# Shaping a minibinder against a DUF5655 domain

A histidine in a loop of the DUF5655 domain-containing protein from Streptosporangiaceae met three rings of the starting binder at once: a phenylalanine, a tyrosine and a proline. Around it lay a site made largely of loops and rich in arginine and lysine.

Target sequence: MDLARHPLTDFEQCLVDAADDRGFNLTHLVKYYCELSHPDSHITCYLDRQRIPQNAIAVMIHPETDVTPLHTVHGLTVQSDLRHGSNMRRFPKRLHTGTKPIAYARLIQCADLSAFGRLLHALVPASTPRSRSFQAEGADP

Starting minibinder, 75 residues: QNYPDRQFYVYYNKKDKGYYLDVFGYYGSTPYKDIDVKVKSAKAAMRYLLKNGFSEDDKDMLEDEYEDALEEAQQ

Here is the predicted structure of the unmutated complex.
């Protein structure tokens, strides 16, 4: 990953740090996207760098993600239309405006840094321990 | 800010064994095709980008995209 070629802005660094706190590592950096990968779950998402100059947080998530839980998360706007970006190398590809399939994703807009953190938390599927509704059976003293 | 919301990539077309620069963009959520042109080299592709509102800052990414297309052609 070449930070000298595509240096992060201060705002992007704040977003990357927030992602790192939630287990999402910056695994690839290009002009248009920060690739954020959660190694334990194998989940990847992309921070859309073209929105940063407008102080907007736009995150591209896998197009097949079940977005039902995201509609209840404060500060998230789930876009109904899918969006293409060829550098989202880990996402599925289909025809867009050109003659070759390119990657596509669902766009989630986050109102602020806190909403971004809530998105990342919601993207990681509940492993057995994270599913709080399962409370430990022997809730011992 | 004087540039549209555009992105580019390079791909290899096995049918004619040529490399292509594809530029696309969005008006809100509506996609559009801007450019899809055969290029003989990364340098030629870069000249095309510069004529079409991209900048020297795009050179490193274009070189990476072209290299990826070269690898794709070997598969």

All structures and binding effects described here were predicted by computation, and none was measured experimentally.

That histidine was target H96, and the rings were binder F24, Y26 and P31. The binder's first strand reached target Y32, Y33 and Q50, while its second helix offered acidic side chains to target R5, K31 and K100. Each variant was made from the best design so far, called the parent, and compared with it. Edits always refer to binder positions.

## The second helix and the strands

D22N/M61Q was predicted to strengthen binding greatly. On the second strand, binder D22 had only grazed target G98 and T99, whereas N22 hydrogen-bonded to target T97. On the second helix, binder M61 had rested against target Y32 and N87. Its replacement kept the Y32 contact and hydrogen-bonded to N87 and the backbone of target K31.

An amide can both donate and accept hydrogen bonds, which may have suited these polar loops, although neither edit was tested alone. This variant became the parent.

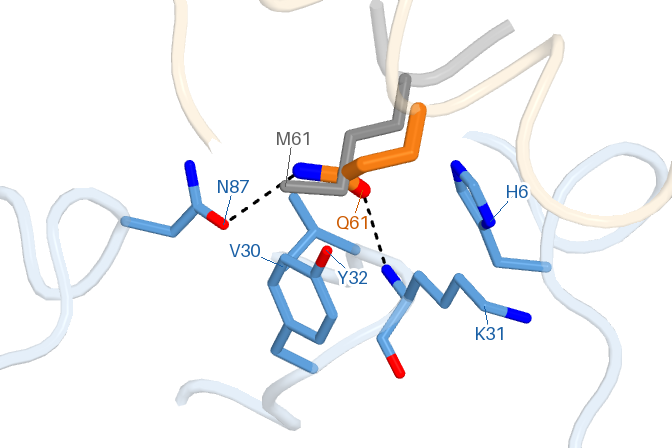
M61Q near target K31, Y32 and N87, with the old side chain gray, the new one orange and target residues blue. These views use one predicted model apiece and draw its polar contacts as dashes; a bond that most other predictions lack is treated as absent in the text.

With Q7Y/Y26W, predicted affinity decreased sharply. Binder Q7, on the first strand, had hydrogen-bonded to target Y33 and Q50. Binder Y26, on the second, had lain against target R83 and hydrogen-bonded to target H84. The variant could not be placed reliably, so a poor fit of the larger rings was only a possible explanation. The parent was kept.

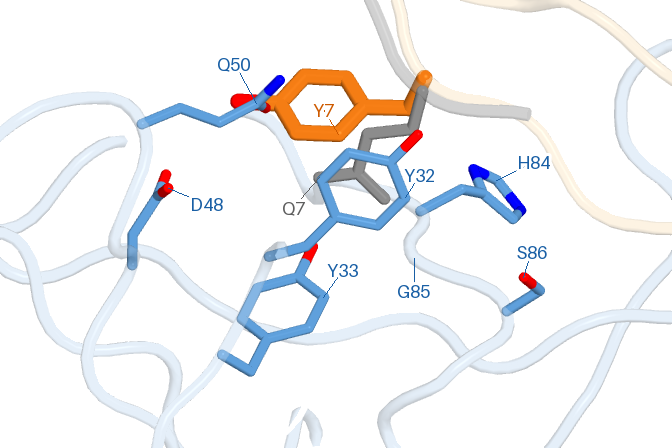
Q7Y laid onto the parent's pose, near target Y32, Y33 and Q50.

D36E/D60E was expected to hurt binding and was set aside. Binder position 36, on the third strand, remained at the fringe of the interface. On the second helix, binder E60 retained the salt bridge to target R5 but came close to target D2, another negative charge. Binder Q61 also lost its contacts with target K31. Lengthening an acid preserves its charge but can move that charge into less welcoming surroundings.

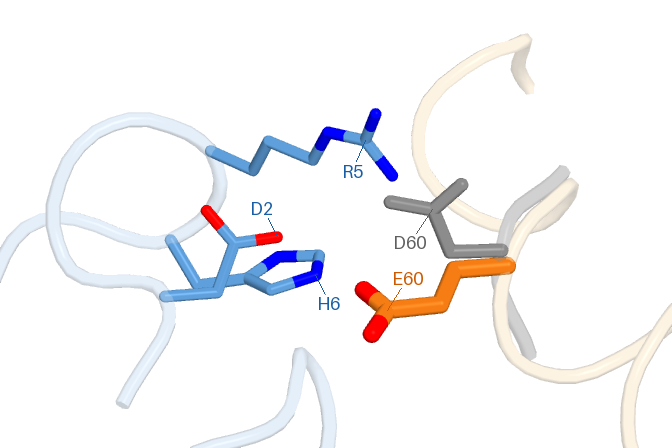
D60E near target D2, R5 and H6, with the old binder laid onto the new pose.

K33H/D36S left predicted affinity about the same. Binder K33 had leaned on target T97, and neither new third-strand residue held a steady target contact. Elsewhere, some hydrogen bonds formed as others broke. The two original side chains appeared to contribute little, and the parent stayed.

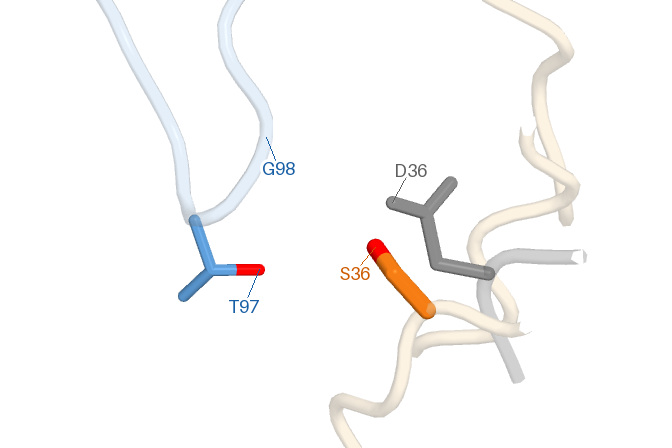
D36S beside target T97 and G98.

For F24N/E65Q, the prediction was much weaker binding. Binder F24, on the second strand, had nestled among target H84, H96 and I102. The variant sat in a different pose, with N24 hydrogen-bonded to target H28, and helix position 65 exchanged a hydrogen bond to target N87 for contact with target Y32. Removing the ring may have released an anchor, though the helix edit could have contributed. Neither edit was kept.

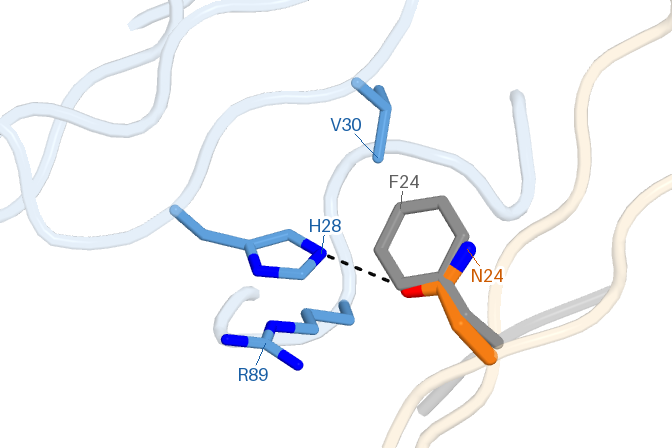
F24N near target H28, V30 and R89, with the old binder laid onto the new pose.

N22T/E67S made little difference to predicted binding and was not adopted. Binder T22 lacked the hydrogen bond to target T97, and helix position 67 had no steady contact before or after. New hydrogen bonds, from binder Y26 to target H96 and from binder K33 to the backbone of target T97, may have compensated. Asparagine at position 22 therefore seemed replaceable.

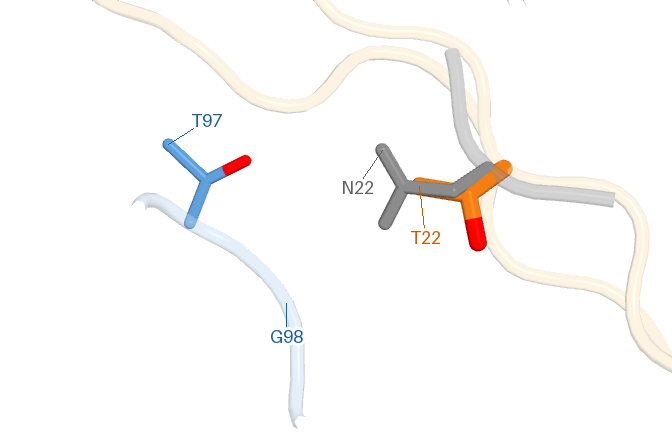
N22T beside target T97 and G98.

Q7H/E63Q was expected to hurt binding badly. Binder H7 still touched target Y32 and Y33 and hydrogen-bonded to target Q50, but the hydrogen bond to Y33 was gone. On the second helix, neutralizing binder E63 removed a salt bridge to target R5. Either loss could have mattered, and a rigid imidazole may have been unable to match the geometry of glutamine's flexible amide. The parent was retained.

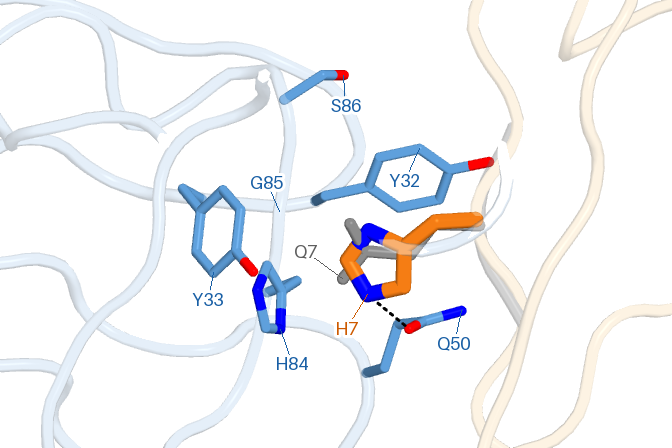
Q7H among target Y32, Y33 and Q50.

D60E/Q61N brought a large decrease in predicted affinity. The longer binder E60 scarcely reached target R5, and binder E63 lost its salt bridge to the same arginine. The shorter binder N61 touched target K31 but no longer hydrogen-bonded to its backbone or to target N87. Both edits preserved the functional group, which suggested that side-chain length mattered along this helix. Both were dropped.

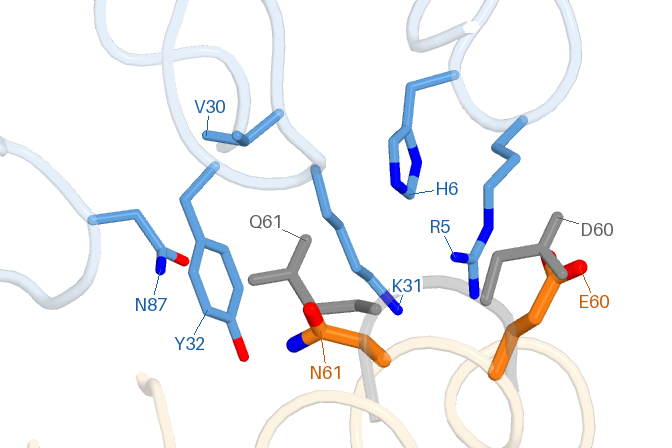
Q61N and D60E near target R5, K31, Y32 and N87.

## The rim and the histidine patch

A42K/E72V was predicted to strengthen binding. Position 42, on the binder's first helix, made no steady target contact in either form, and V72, on the second, gave up a salt bridge to target K100. Elsewhere, binder Y9 gained hydrogen bonds to target T97 and the backbone of G98, while binder F8 lost its contacts with target Y32.

The contacts of the edited residues did not explain the gain, although a better seating of Y9 may have contributed. This variant became the parent.

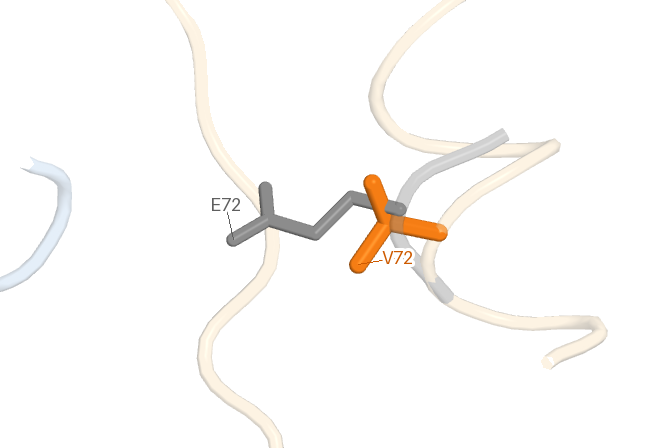
E72V with the old binder laid onto the new pose and no target residue close enough to draw.

Under F24S/P31I, predicted affinity fell steeply. In the parent, F24 contacted target H84, H96, T97 and I102, and P31 met target H96 from the third strand. No dependable pose emerged for the variant, which was discarded. Serine probably could not cover the surface that phenylalanine had, and replacing proline may also have altered the backbone.

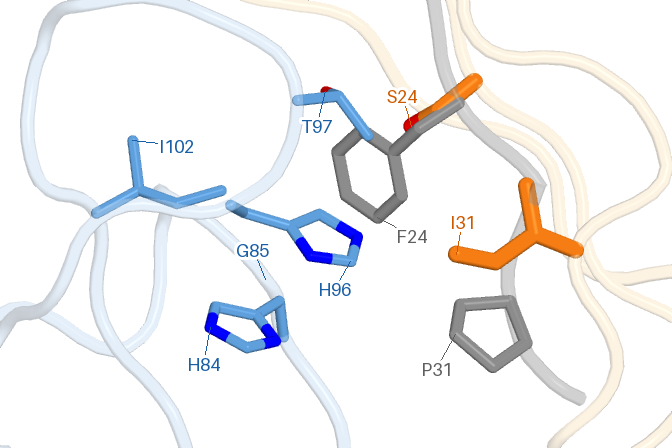
F24S and P31I laid onto the parent's pose, near target H84, H96 and I102.

N52R/S55D increased predicted affinity. Binder S55, in a loop, had only brushed target K31, whereas D55 formed a salt bridge with it and binder D57 lost its own. Position 52, on the first helix, had no steady target contact either way. A better placed carboxylate was a plausible reason, though the two edits were not separated. Both were carried into the new parent.

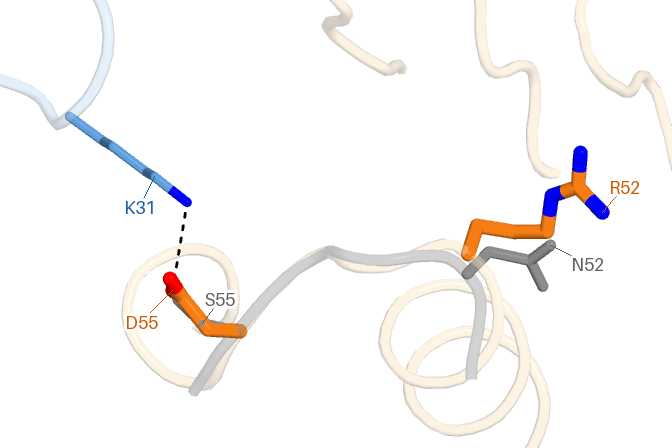
S55D and N52R, shown with target K31.

Y11T/F24N was predicted to weaken binding severely. Binder Y11, on the first strand, had lain along target G98, T99 and K100, so the edits removed that ring together with the one facing target H84 and H96. The variant had no reliable placement and was not kept. Small polar residues presumably could not replace such broad aromatic contacts.

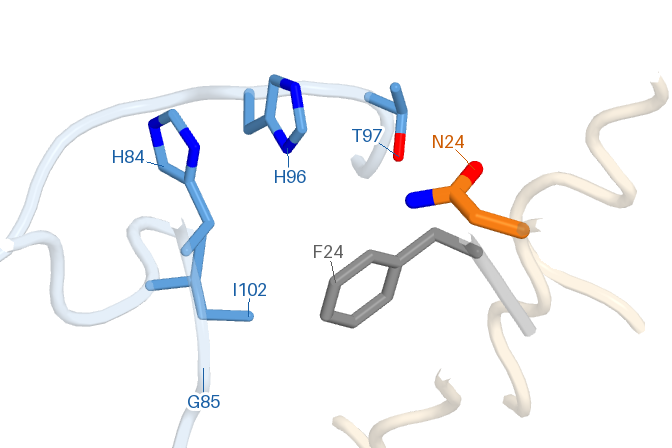
F24N with target H84, H96, T97 and I102.

With V10I/P31K, expected affinity dropped far below that of the parent, which stayed in place. Binder position 10, on the first strand, only skimmed target K100 with either side chain. The lysine at binder position 31 lost proline's contact with target H96 and brought a positive charge close to target R94. Repulsion and lost packing were both plausible causes.

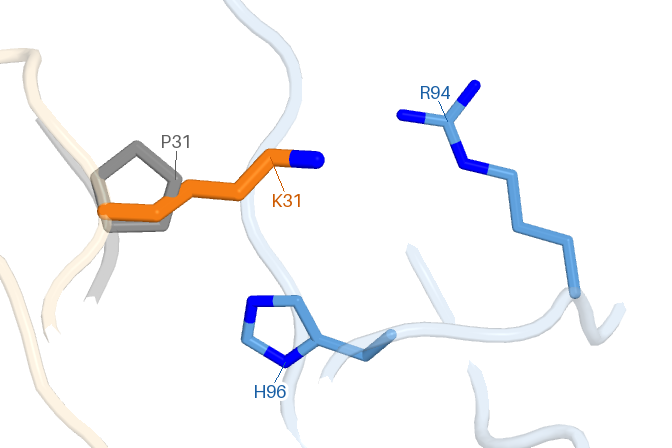
P31K near target R94 and H96.

G28W/K33Y was predicted to leave binding essentially unchanged. In a binder loop, W28 kept the backbone hydrogen bond to target R83 and spread across target R51, A56, A58, L107 and Q109. Meanwhile, binder position 33 lost contact with target T97, and binder N22 lost its hydrogen bonds to that threonine. Gains and losses may have cancelled, or the added surface may have been worth little. The parent was kept.

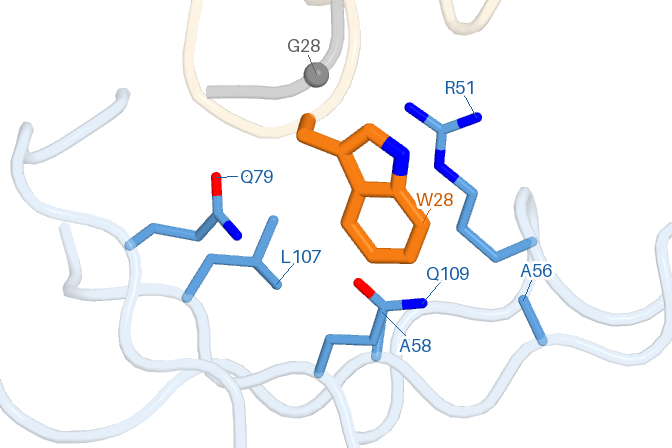
G28W near target R51, A56, A58, L107 and Q109, with the old binder laid onto the new pose.

## Hydrogen bonds across the sheet and helix

Q7M/F24Y was expected to hurt binding greatly and was not carried forward. Methionine could not supply the side-chain hydrogen bonds that binder Q7 had made to target Y33 and Q50. Tyrosine kept a ring at binder position 24 but added a hydroxyl, which would need room and a polar partner. Without a trustworthy pose, neither explanation could be checked.

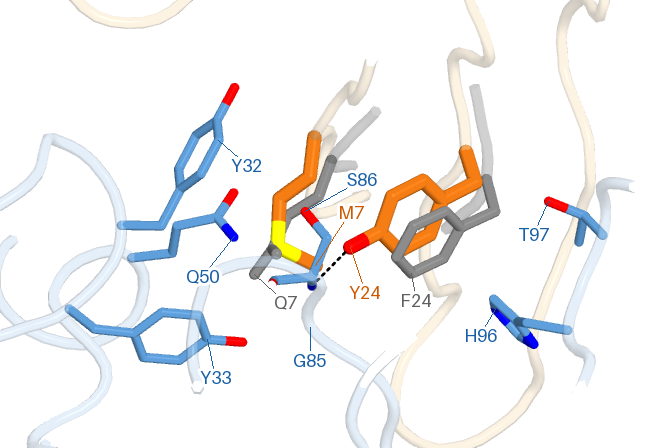
F24Y and Q7M with target Y32, Y33, Q50, H96 and T97.

Y9T/P31N led to a steep decrease in predicted affinity. Binder Y9 had reached from the first strand to hydrogen-bond with target T97 and G98 while resting on target I102, and binder P31 had touched target H96. Threonine was probably too short to do the tyrosine's work, but the variant's placement was too uncertain to show this. The parent remained.

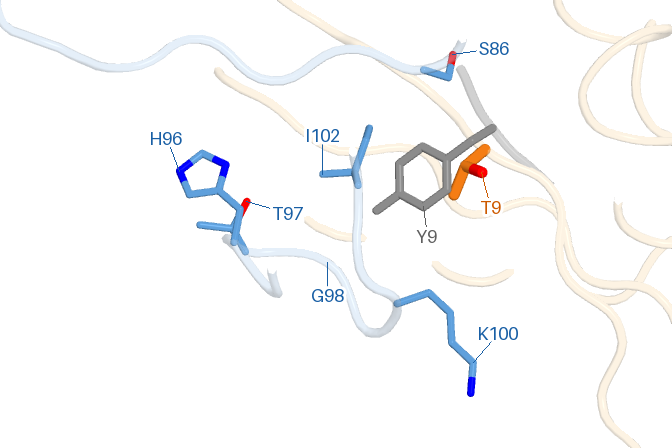
Y9T near target T97, G98 and I102.

Y26T/D55Q was predicted to weaken binding. Binder T26 held a backbone-to-backbone hydrogen bond with target H84 but lacked the ring's contact with target R83, and neutral binder Q55 lost the salt bridge to target K31. The pose shifted, and the salt bridge between binder D5 and target R83 broke as well. The cost could have come from either edit, and neither was retained.

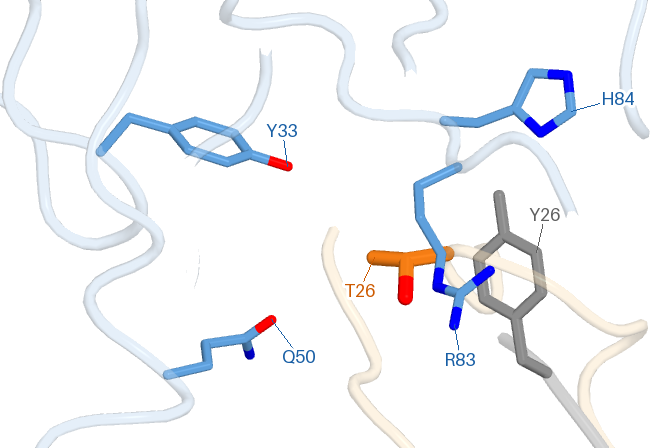
Y26T near target R83 and H84, with the old binder laid onto the new pose.

D55S/Q61M, which restored two starting residues, greatly decreased predicted affinity. Binder S55 lost the salt bridge to target K31. Binder Q61, which in this parent hydrogen-bonded to target S86 and touched N87, gave way to a methionine lying against target K31 and Y32. Binder Y9 also lost its hydrogen bonds to target T97 and G98. Nonpolar contact seemed a poor substitute for these polar interactions, and the parent stood.

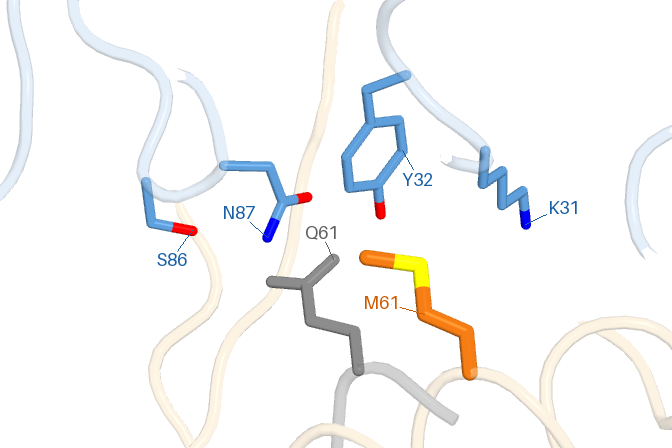
Q61M among target K31, Y32, S86 and N87.

## What this target wants from a binder

The best design overall combined D22N/M61Q, A42K/E72V and N52R/S55D. It was predicted to bind far more strongly than the starting design, and its interface was modelled with confidence.

Final sequence: QNYPDRQFYVYYNKKDKGYYLNVFGYYGSTPYKDIDVKVKSKKAAMRYLLKRGFDEDDKDQLEDEYEDALEVAQQ

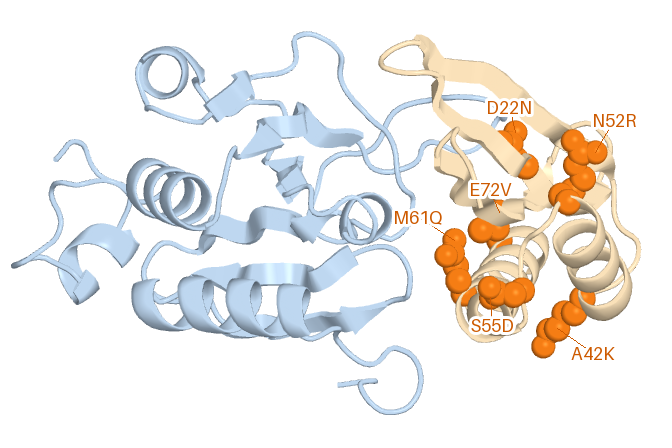
The final complex, with the target pale blue, the binder pale orange and side chains that differ from the start as orange spheres.

The predictions favored an aromatic face on the binder's sheet: F24 against target H84, H96, T97 and I102, Y26 beside target R83 and H84, and Y9 and Y11 along the target loop from T97 to I102. They also favored proline at binder position 31, against target H96, and glutamine at position 7, hydrogen-bonded to target Y33 and Q50. Because edits came in pairs, each preference was an inference, best supported at binder positions 7, 24 and 31, where every replacement accompanied a large predicted loss.

Around that face, the predictions favored polar side chains of suitable length: glutamine at binder position 61 near target S86 and N87, aspartate at 55 near target K31, and aspartate over glutamate at 60 near target R5. Binder D5 and D58 also formed salt bridges but were never edited. Positions 22, 28, 33 and 67 appeared more tolerant.

The changes to avoid, according to these predictions, were shrinking the sheet's aromatic residues, replacing either interface glutamine, and bringing like charges near target D2 or R94. Added bulk at the edge of the site brought no clear predicted benefit.